Q: The target is the SOS-response repressor/protease from Pantoea.

Target sequence: MEQLTDTQQRTLDFIRGYIRENGLSPTIAEIAEGMGWRSPNSAQIHVNALQQKGRLKVKRGANRGIVLTTTSFDCNNLALETAVRIMGIIEKAKCEKELWPDLRLQAAIHTEVINLMIKGVV

Starting minibinder: SPLEEQLTPKQRKLYRAAFNVLWEIIKDPGSPKLPELVRRFREIASKMEPKPRRAMNALIDNMVQMLLSQ

The predicted pose of the binder on its target:
């Protein structure tokens, strides 16, 4: 997939480590502080680049909305990708409730979870 | 589901138990029971083979983070 610069990789590693330690994603200001940057703008630039390269998404309107994808990241990529897909299914069901009764929603989530279980995570 | 046929009966039972707990978390992530439900999910996952166990633990970590961030 797309290669990251060294700084982009270090930014991604910081975000991943922050989520692992704290259970939630960092804010832009926390990324800047953790990376040693004086300006949050530097963190925003790198987050934007990571999103453009498909290594994270920023959920619109969400507090602490950075979500790592699994497209080319080595750690628990399959589990993260599965979580992103499930969250997308849940959001779609909220927007289209008449098309997504609980049975359909359960079946869609079930498919994602069982695929993950069978494939495992290295 | 056809994918469940690839599981042994023991694996299928563990998967169904874990999924039921996950579903409860998804239905109400703001519940005061959330820590108890996450603990139960991890307890069920601890009985799984190493690969699915790691996958389920990583899944619940990401899911809880994302659900609470909404």

A: Every structure and effect on binding here is a computed prediction, not a measurement.

Q: The first candidate is p.Leu3Asn/p.Met56Thr/p.Leu59Trp/p.Asn62Gln. Binder Leu3 touches target Ile114 and Ile118, binder Met56 and Leu59 share target Val113 and Leu116, and binder Asn62 meets target Leu80. Is it predicted to improve on the start?

A: No, it is a large step backward, and the start is kept. No reliable binding pose emerges. Lost hydrophobic contact or crowding by tryptophan could be responsible.

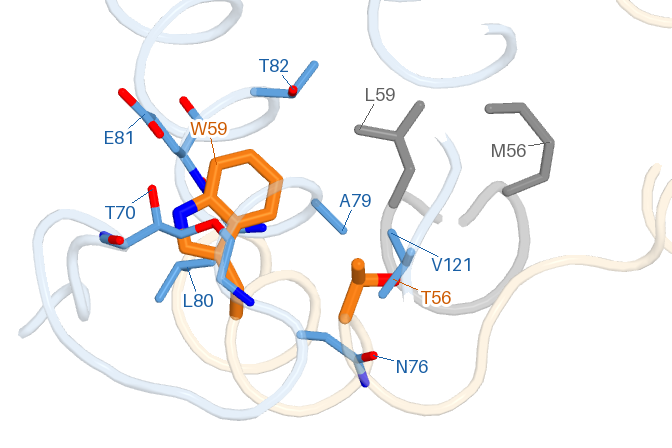
Edits p.Leu59Trp/p.Met56Thr on the earlier pose, with old side chains gray, new ones orange and target residues, including Ala79 and Thr82, blue. Throughout, dashed lines are the polar contacts of just the one model drawn; the description keeps to bonds found in a majority of the models.

Q: Binder Gln6 touches target Ile118, binder Leu59 and Met66 share target Ala83, and binder Asn62 meets target Leu80. What does p.Gln6Leu/p.Leu59Phe/p.Asn62His/p.Met66Tyr do to affinity?

A: It raises predicted affinity, making this the best design so far. In the binder's fourth helix, Phe59 adds target Ala79 and Ile86, His62 hydrogen-bonds to target Asn76, and Tyr66 adds target Leu80. Phenylalanine plausibly fills the hydrophobic surface better, though no single edit can be credited.

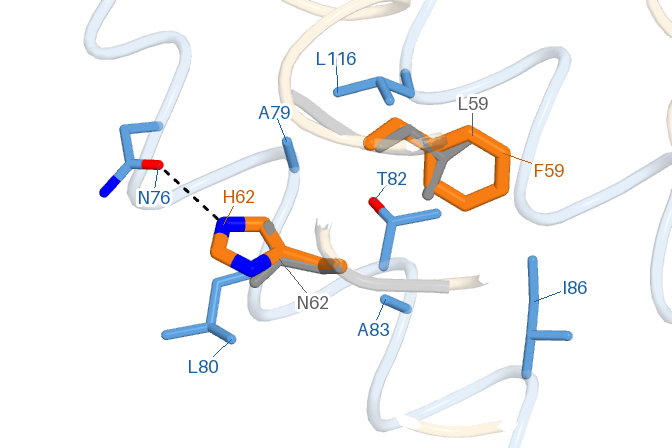
Edits p.Leu59Phe/p.Asn62His beside target Asn76, Ala79 and Ile86.

Q: With those edits carried forward, consider p.Leu3Tyr/p.Leu67His. The leucines rest on target Ile114 and Ile118, and on target Met87, respectively. Is binding increased, decreased or unchanged?

A: Sharply decreased, in the prediction. Binder Tyr3 loses target Ile114, and binder His67 finds no stable contact. Leucine may suit these nonpolar patches better than the more polar rings.

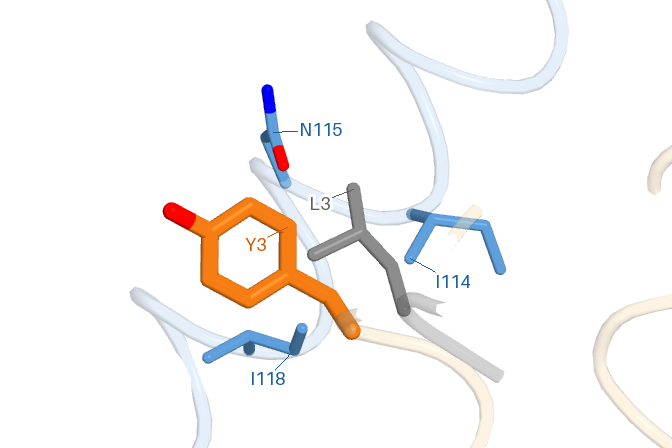
Edit p.Leu3Tyr beside target Ile114 and Ile118.

Q: Binder Glu4 touches target His110, and binder Ala55 touches target Leu116. Is binding diminished by p.Glu4Arg/p.Ala55Val?

A: No, predicted binding is about the same, and neither edit is kept. Valine adds target Cys75, while binder positions 1 and 4 lose target His110, so gain and loss may cancel.

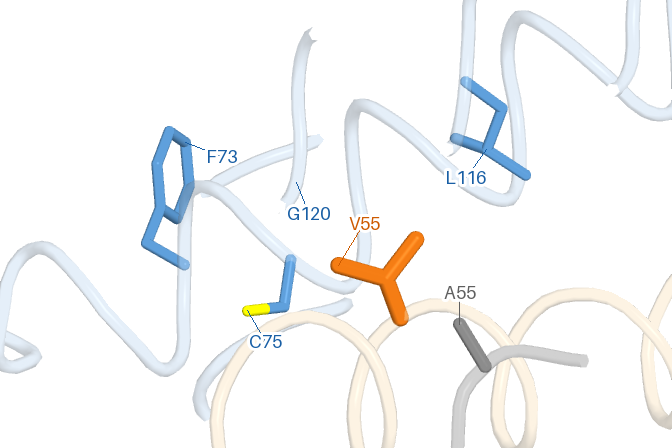
Edit p.Ala55Val beside target Cys75 and Leu116.

Q: Binder Phe19 lies against target Gln106, Ile109, His110 and Val113, while binder Phe59 reaches target Ile86 and Val113, among others. Is p.Phe19Met/p.Phe59His a predicted improvement?

A: No, a large step backward. Both positions lose target Val113. Histidine hydrogen-bonds to the backbone of target Ala79, which probably cannot repay the lost hydrophobic packing.

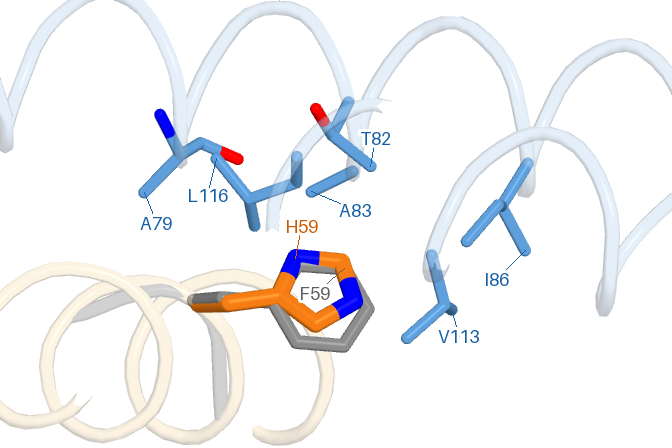
Edit p.Phe59His among target Ala79, Ile86 and Val113.

Q: Binder Met63 sits against target Ala83 and Ile86, and binder Glu4 against target His110. How does p.Glu4Asp/p.Met63Arg affect affinity?

A: It greatly reduces predicted affinity, and the binder cannot be placed with confidence. Pushing arginine's charge into a nonpolar patch is a plausible cause.

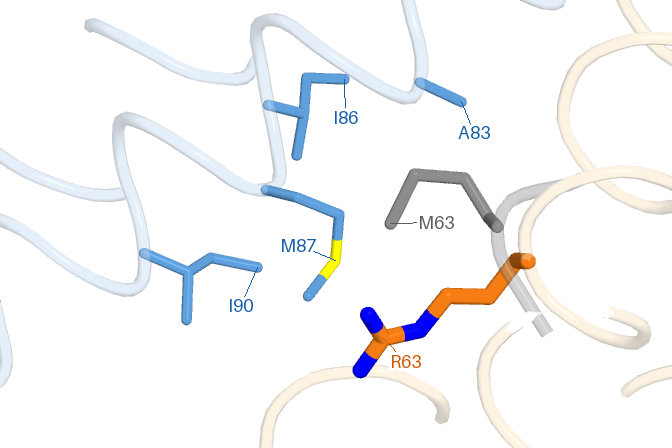
Edit p.Met63Arg on the earlier pose, near target Ala83 and Ile86.

Q: Binder Ser1 hydrogen-bonds to target His110, which binder Phe19 also touches. Binder Lys51 meets target Gly120, and binder Arg54 grazes target Cys75. How would you classify p.Ser1Ala/p.Phe19Val/p.Lys51His/p.Arg54Gln?

A: Predicted binding is decreased. Histidine and glutamine hydrogen-bond to target Thr70 and Ser72, respectively, but alanine loses target His110 and valine keeps only target Val113. The new bonds apparently fail to compensate.

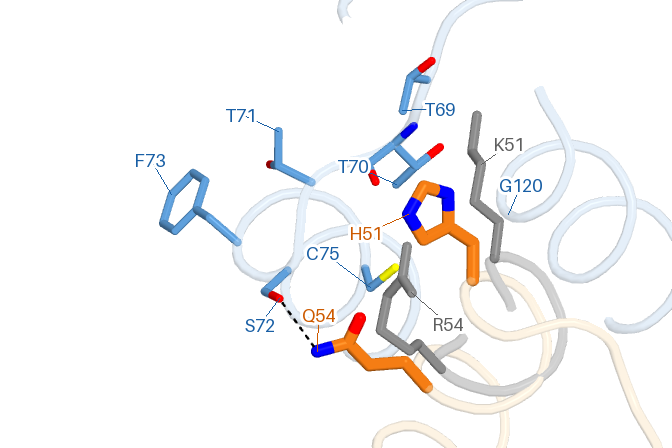
Edits p.Lys51His/p.Arg54Gln near target Thr70, Ser72 and Cys75.

Q: Binder Leu7 touches target Ile114 and Met117, and binder Trp23 covers target Asp102, Leu105, Gln106 and Ile109. Does p.Leu7Ile/p.Trp23Phe diminish binding?

A: Yes, modelled binding is diminished. Isoleucine only brushes the target, and the smaller ring misses target Asp102. Shape seems to matter even when the chemistry is similar.

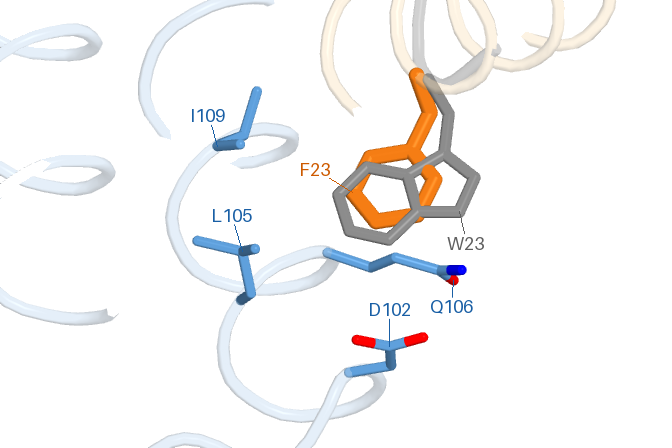
Edit p.Trp23Phe beside target Asp102, Leu105 and Ile109.

Q: Binder Tyr15 and His62 hydrogen-bond to target His110 and Asn76, respectively. Binder Leu22 grazes target Ile109, and binder Ala55 meets target Leu116. Is p.Tyr15Glu/p.Leu22Ile/p.Ala55Tyr/p.His62Asn expected to be an improvement?

A: No, it is far worse. Binder Tyr55 gains contacts, but the bonds to target Asn76 and the backbone of target His110 disappear. Glutamate also puts a probably costly charge against target Val113, Ile114 and Met117.

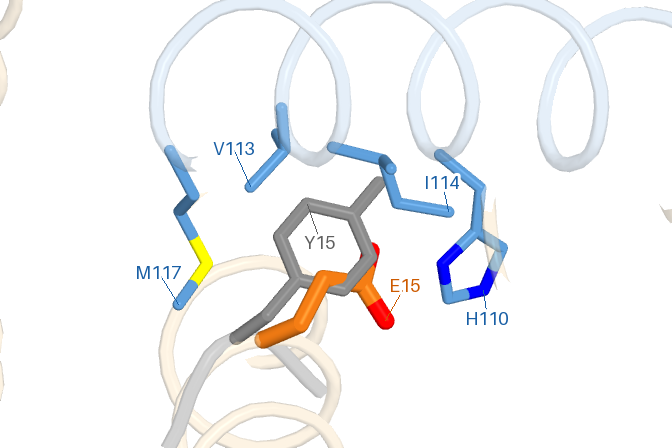
Edit p.Tyr15Glu beside target His110, Val113, Ile114 and Met117.

Q: Binder Met63 touches target Ala83 and Ile86, and binder Tyr66 covers target Leu80, Ala83, Val84 and Met87. What does p.Met63Ser/p.Tyr66Glu do to affinity?

A: It reduces computed affinity. Serine just skims target Ala83, and glutamate retains only target Met87. These smaller, polar residues likely leave the hydrophobic helix face poorly covered.

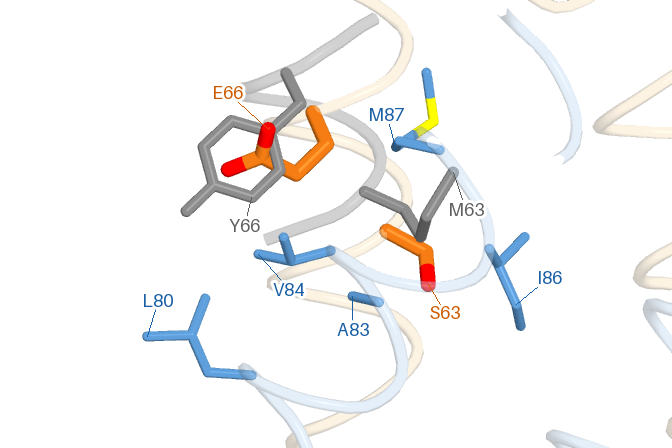
Edits p.Met63Ser/p.Tyr66Glu beside target Ala83, Ile86 and Met87.

Q: Binder Ser1, Phe19 and Trp23 line the target helix from Asp102 to Val113, and binder Arg54 grazes target Cys75. Classify the effect of p.Ser1Lys/p.Phe19Asn/p.Trp23Met/p.Arg54Lys.

A: Predicted binding is greatly decreased. Asparagine makes only glancing contact, methionine misses target Asp102 and Leu105, and the binder shifts position. This suggests that the aromatic pair helps anchor it.

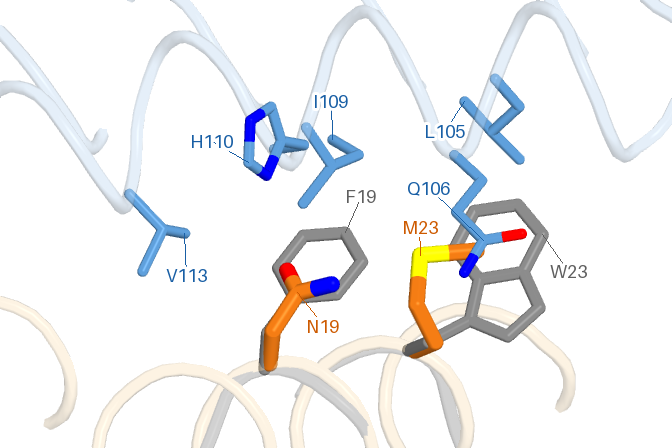
Edits p.Phe19Asn/p.Trp23Met near target Gln106, Ile109 and Val113.

Q: Binder Leu37 has no consistent target contact, and binder Ala55 touches target Leu116. Is binding diminished in p.Leu37Lys/p.Ala55Met?

A: No, predicted binding is enhanced, and this becomes the best design so far. Binder Met55 adds target Cys75, Leu78, Lys119 and Gly120, while binder Tyr66 trades some packing for a hydrogen bond to target Glu91. Lysine stays off the interface, so the long, flexible methionine is the likelier contributor, although it is not tested alone.

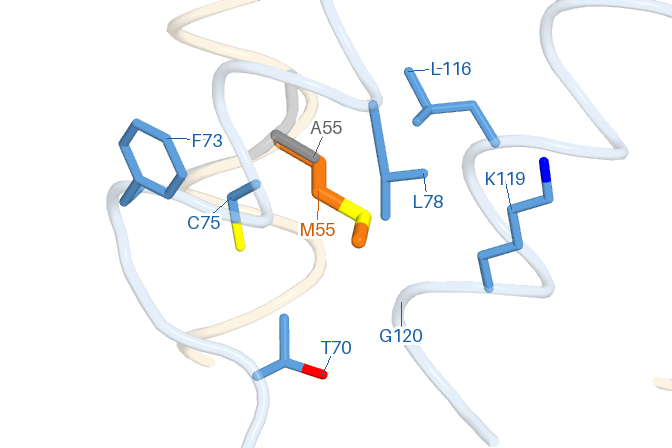
Edit p.Ala55Met among target Cys75, Leu78, Leu116 and Lys119.

Q: In that design, binder Leu7 touches target Ile114 and Met117, and binder Phe59 sits among target Thr82, Ala83, Ile86, Val113 and Leu116. Is p.Leu7Met/p.Phe59Tyr predicted to improve on it?

A: No, it is a large step backward. Both positions keep their partners, so the contacts explain little, though the binder's N-terminus loosens from target His110. Burying tyrosine's hydroxyl may be costly.

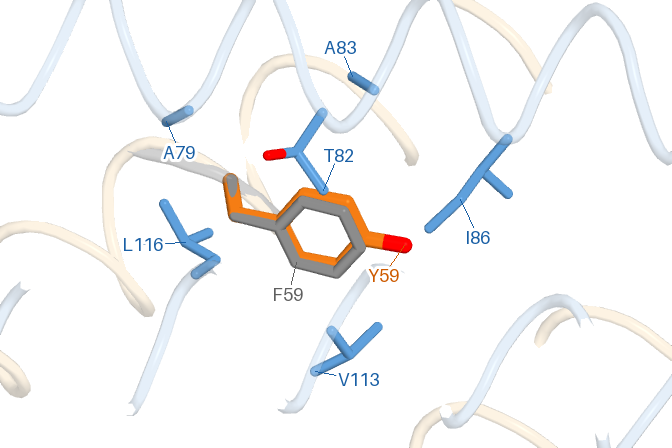
Edit p.Phe59Tyr among target Thr82, Ile86 and Val113.

Q: Binder Leu3, Gln11, Tyr15 and Ile26 have contacts including target Ile114, Val121, His110 and Ile109, respectively. What happens to affinity with p.Leu3Tyr/p.Gln11Ala/p.Tyr15Ile/p.Ile26Leu?

A: It is predicted to fall. Binder Leu26 adds target Ile90, but binder Ala11 loses contact and binder Ile15 gives up target Val113 and the hydrogen bonds to target His110. Those losses probably dominate.

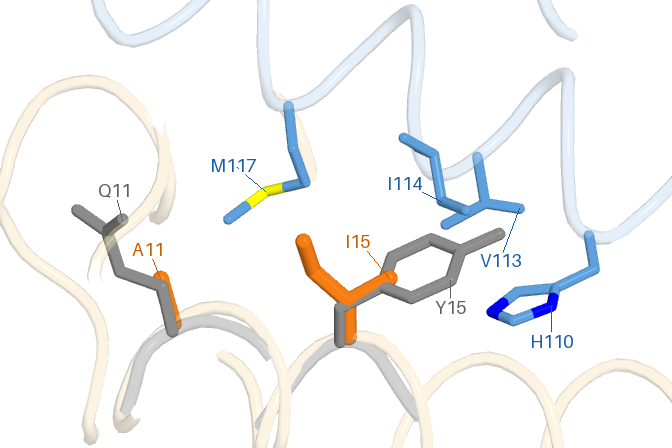
Edits p.Gln11Ala/p.Tyr15Ile near target His110 and Met117.

Q: Binder Tyr15 bonds to target His110, binder Leu22 grazes target Val113, and binder Arg54 and Phe59 meet target Cys75 and Ile86, respectively. Does p.Tyr15Phe/p.Leu22Asp/p.Arg54Ser/p.Phe59Tyr leave binding increased, decreased or unchanged?

A: Strongly decreased, as modelled, with no dependable pose. Possible causes include removing a bonding hydroxyl, burying another and placing aspartate beside nonpolar residues.

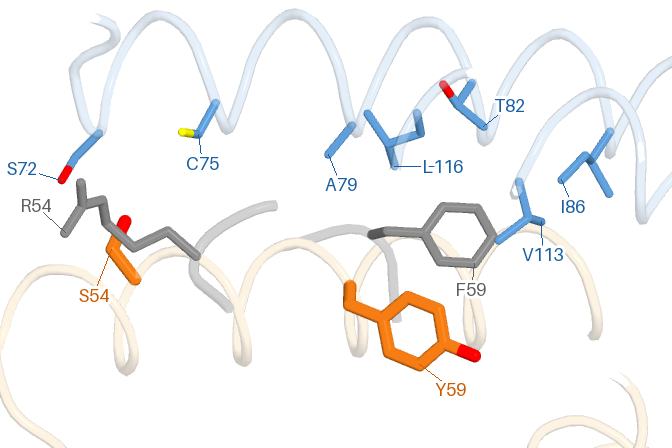
Edits p.Arg54Ser/p.Phe59Tyr on the earlier pose, near target Cys75 and Ile86.

Q: Binder Glu4 touches target His110 and Ile114, and binder Ala58 skims target Asn76 and Ala79. Does p.Glu4Arg/p.Ala58Gly diminish binding?

A: Yes, in the prediction. Arginine keeps only target Ile114. Since that edit is tolerated alongside p.Ala55Val, glycine loosening the helix may matter here, or valine may have masked arginine's cost.

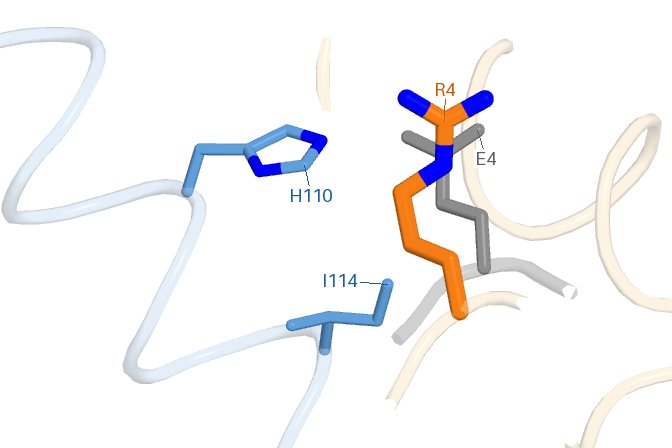
Edit p.Glu4Arg beside target His110 and Ile114.

Q: Binder Met55 and Phe59 share target Leu116, binder Ala58 skims target Ala79, and binder Tyr66 bonds to target Glu91. Is p.Met55Phe/p.Ala58Thr/p.Phe59Ser/p.Tyr66Trp a predicted improvement?

A: No, it is much worse, and its placement is uncertain. Serine probably leaves a gap where the ring sat, and the bulkier residues may fit poorly.

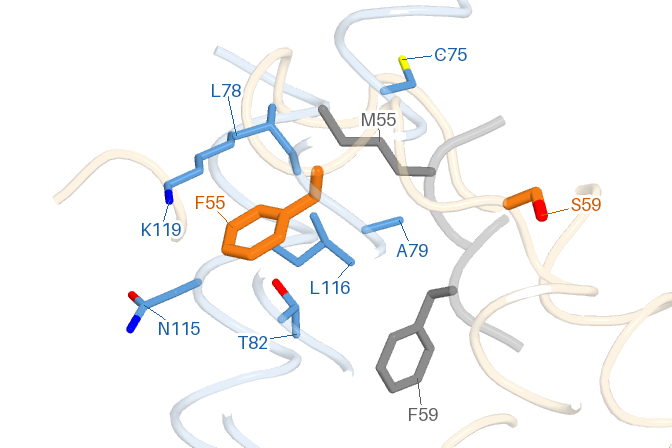
Edits p.Met55Phe/p.Phe59Ser on the earlier pose, near target Leu78, Thr82 and Leu116.

Q: Binder Leu3 touches target Ile114 and Ile118, binder Tyr15 and Phe19 share target His110 and Val113, and binder Leu22 grazes target Ile109. What does p.Leu3Val/p.Tyr15Gln/p.Phe19Leu/p.Leu22Ala do to affinity?

A: It reduces predicted affinity sharply. Glutamine loses the bonds to target His110, and binder Leu19 misses target Gln106. The smaller side chains likely cover this helix less snugly.

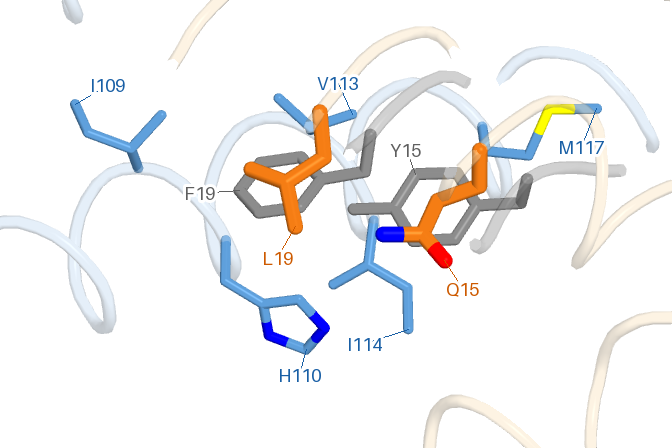
Edits p.Tyr15Gln/p.Phe19Leu beside target Ile109, His110 and Val113.

Q: Which design is best overall?

A: The one carrying p.Gln6Leu/p.Leu37Lys/p.Ala55Met/p.Leu59Phe/p.Asn62His/p.Met66Tyr. It is predicted to bind better than the start, with a confidently modelled interface.

Final sequence: SPLEELLTPKQRKLYRAAFNVLWEIIKDPGSPKLPEKVRRFREIASKMEPKPRRMMNAFIDHMVQYLLSQ

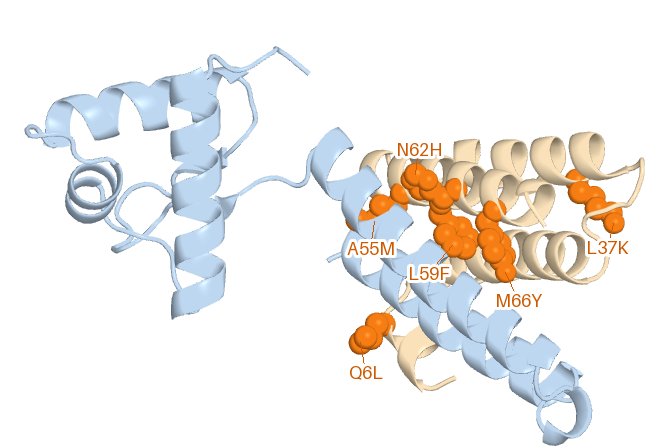
The final complex, with the target pale blue, the binder pale orange and side chains that differ from the start as orange spheres.

Q: What does this target want from a binder?

A: The predictions favor close hydrophobic coverage of its helices, supported by hydrogen bonds, though grouped edits make individual roles tentative. On the binder's second helix, they favor Tyr15 bonding to target His110, with aromatic Phe19 and Trp23 around target Ile109. Near the binder's N-terminus, they favor leucines against target Ile114, Met117 and Ile118.

On the binder's fourth helix, they favor Met55 reaching target Cys75 and Leu78, and nonpolar Phe59 flanked by Met56 and Met63. Binder His62 and Tyr66 combine packing with bonds to target Asn76 and Glu91.

They disfavor shrinking the aromatic anchors, adding polarity at binder positions 59 and 63, and trading hydrophobic packing for new hydrogen bonds.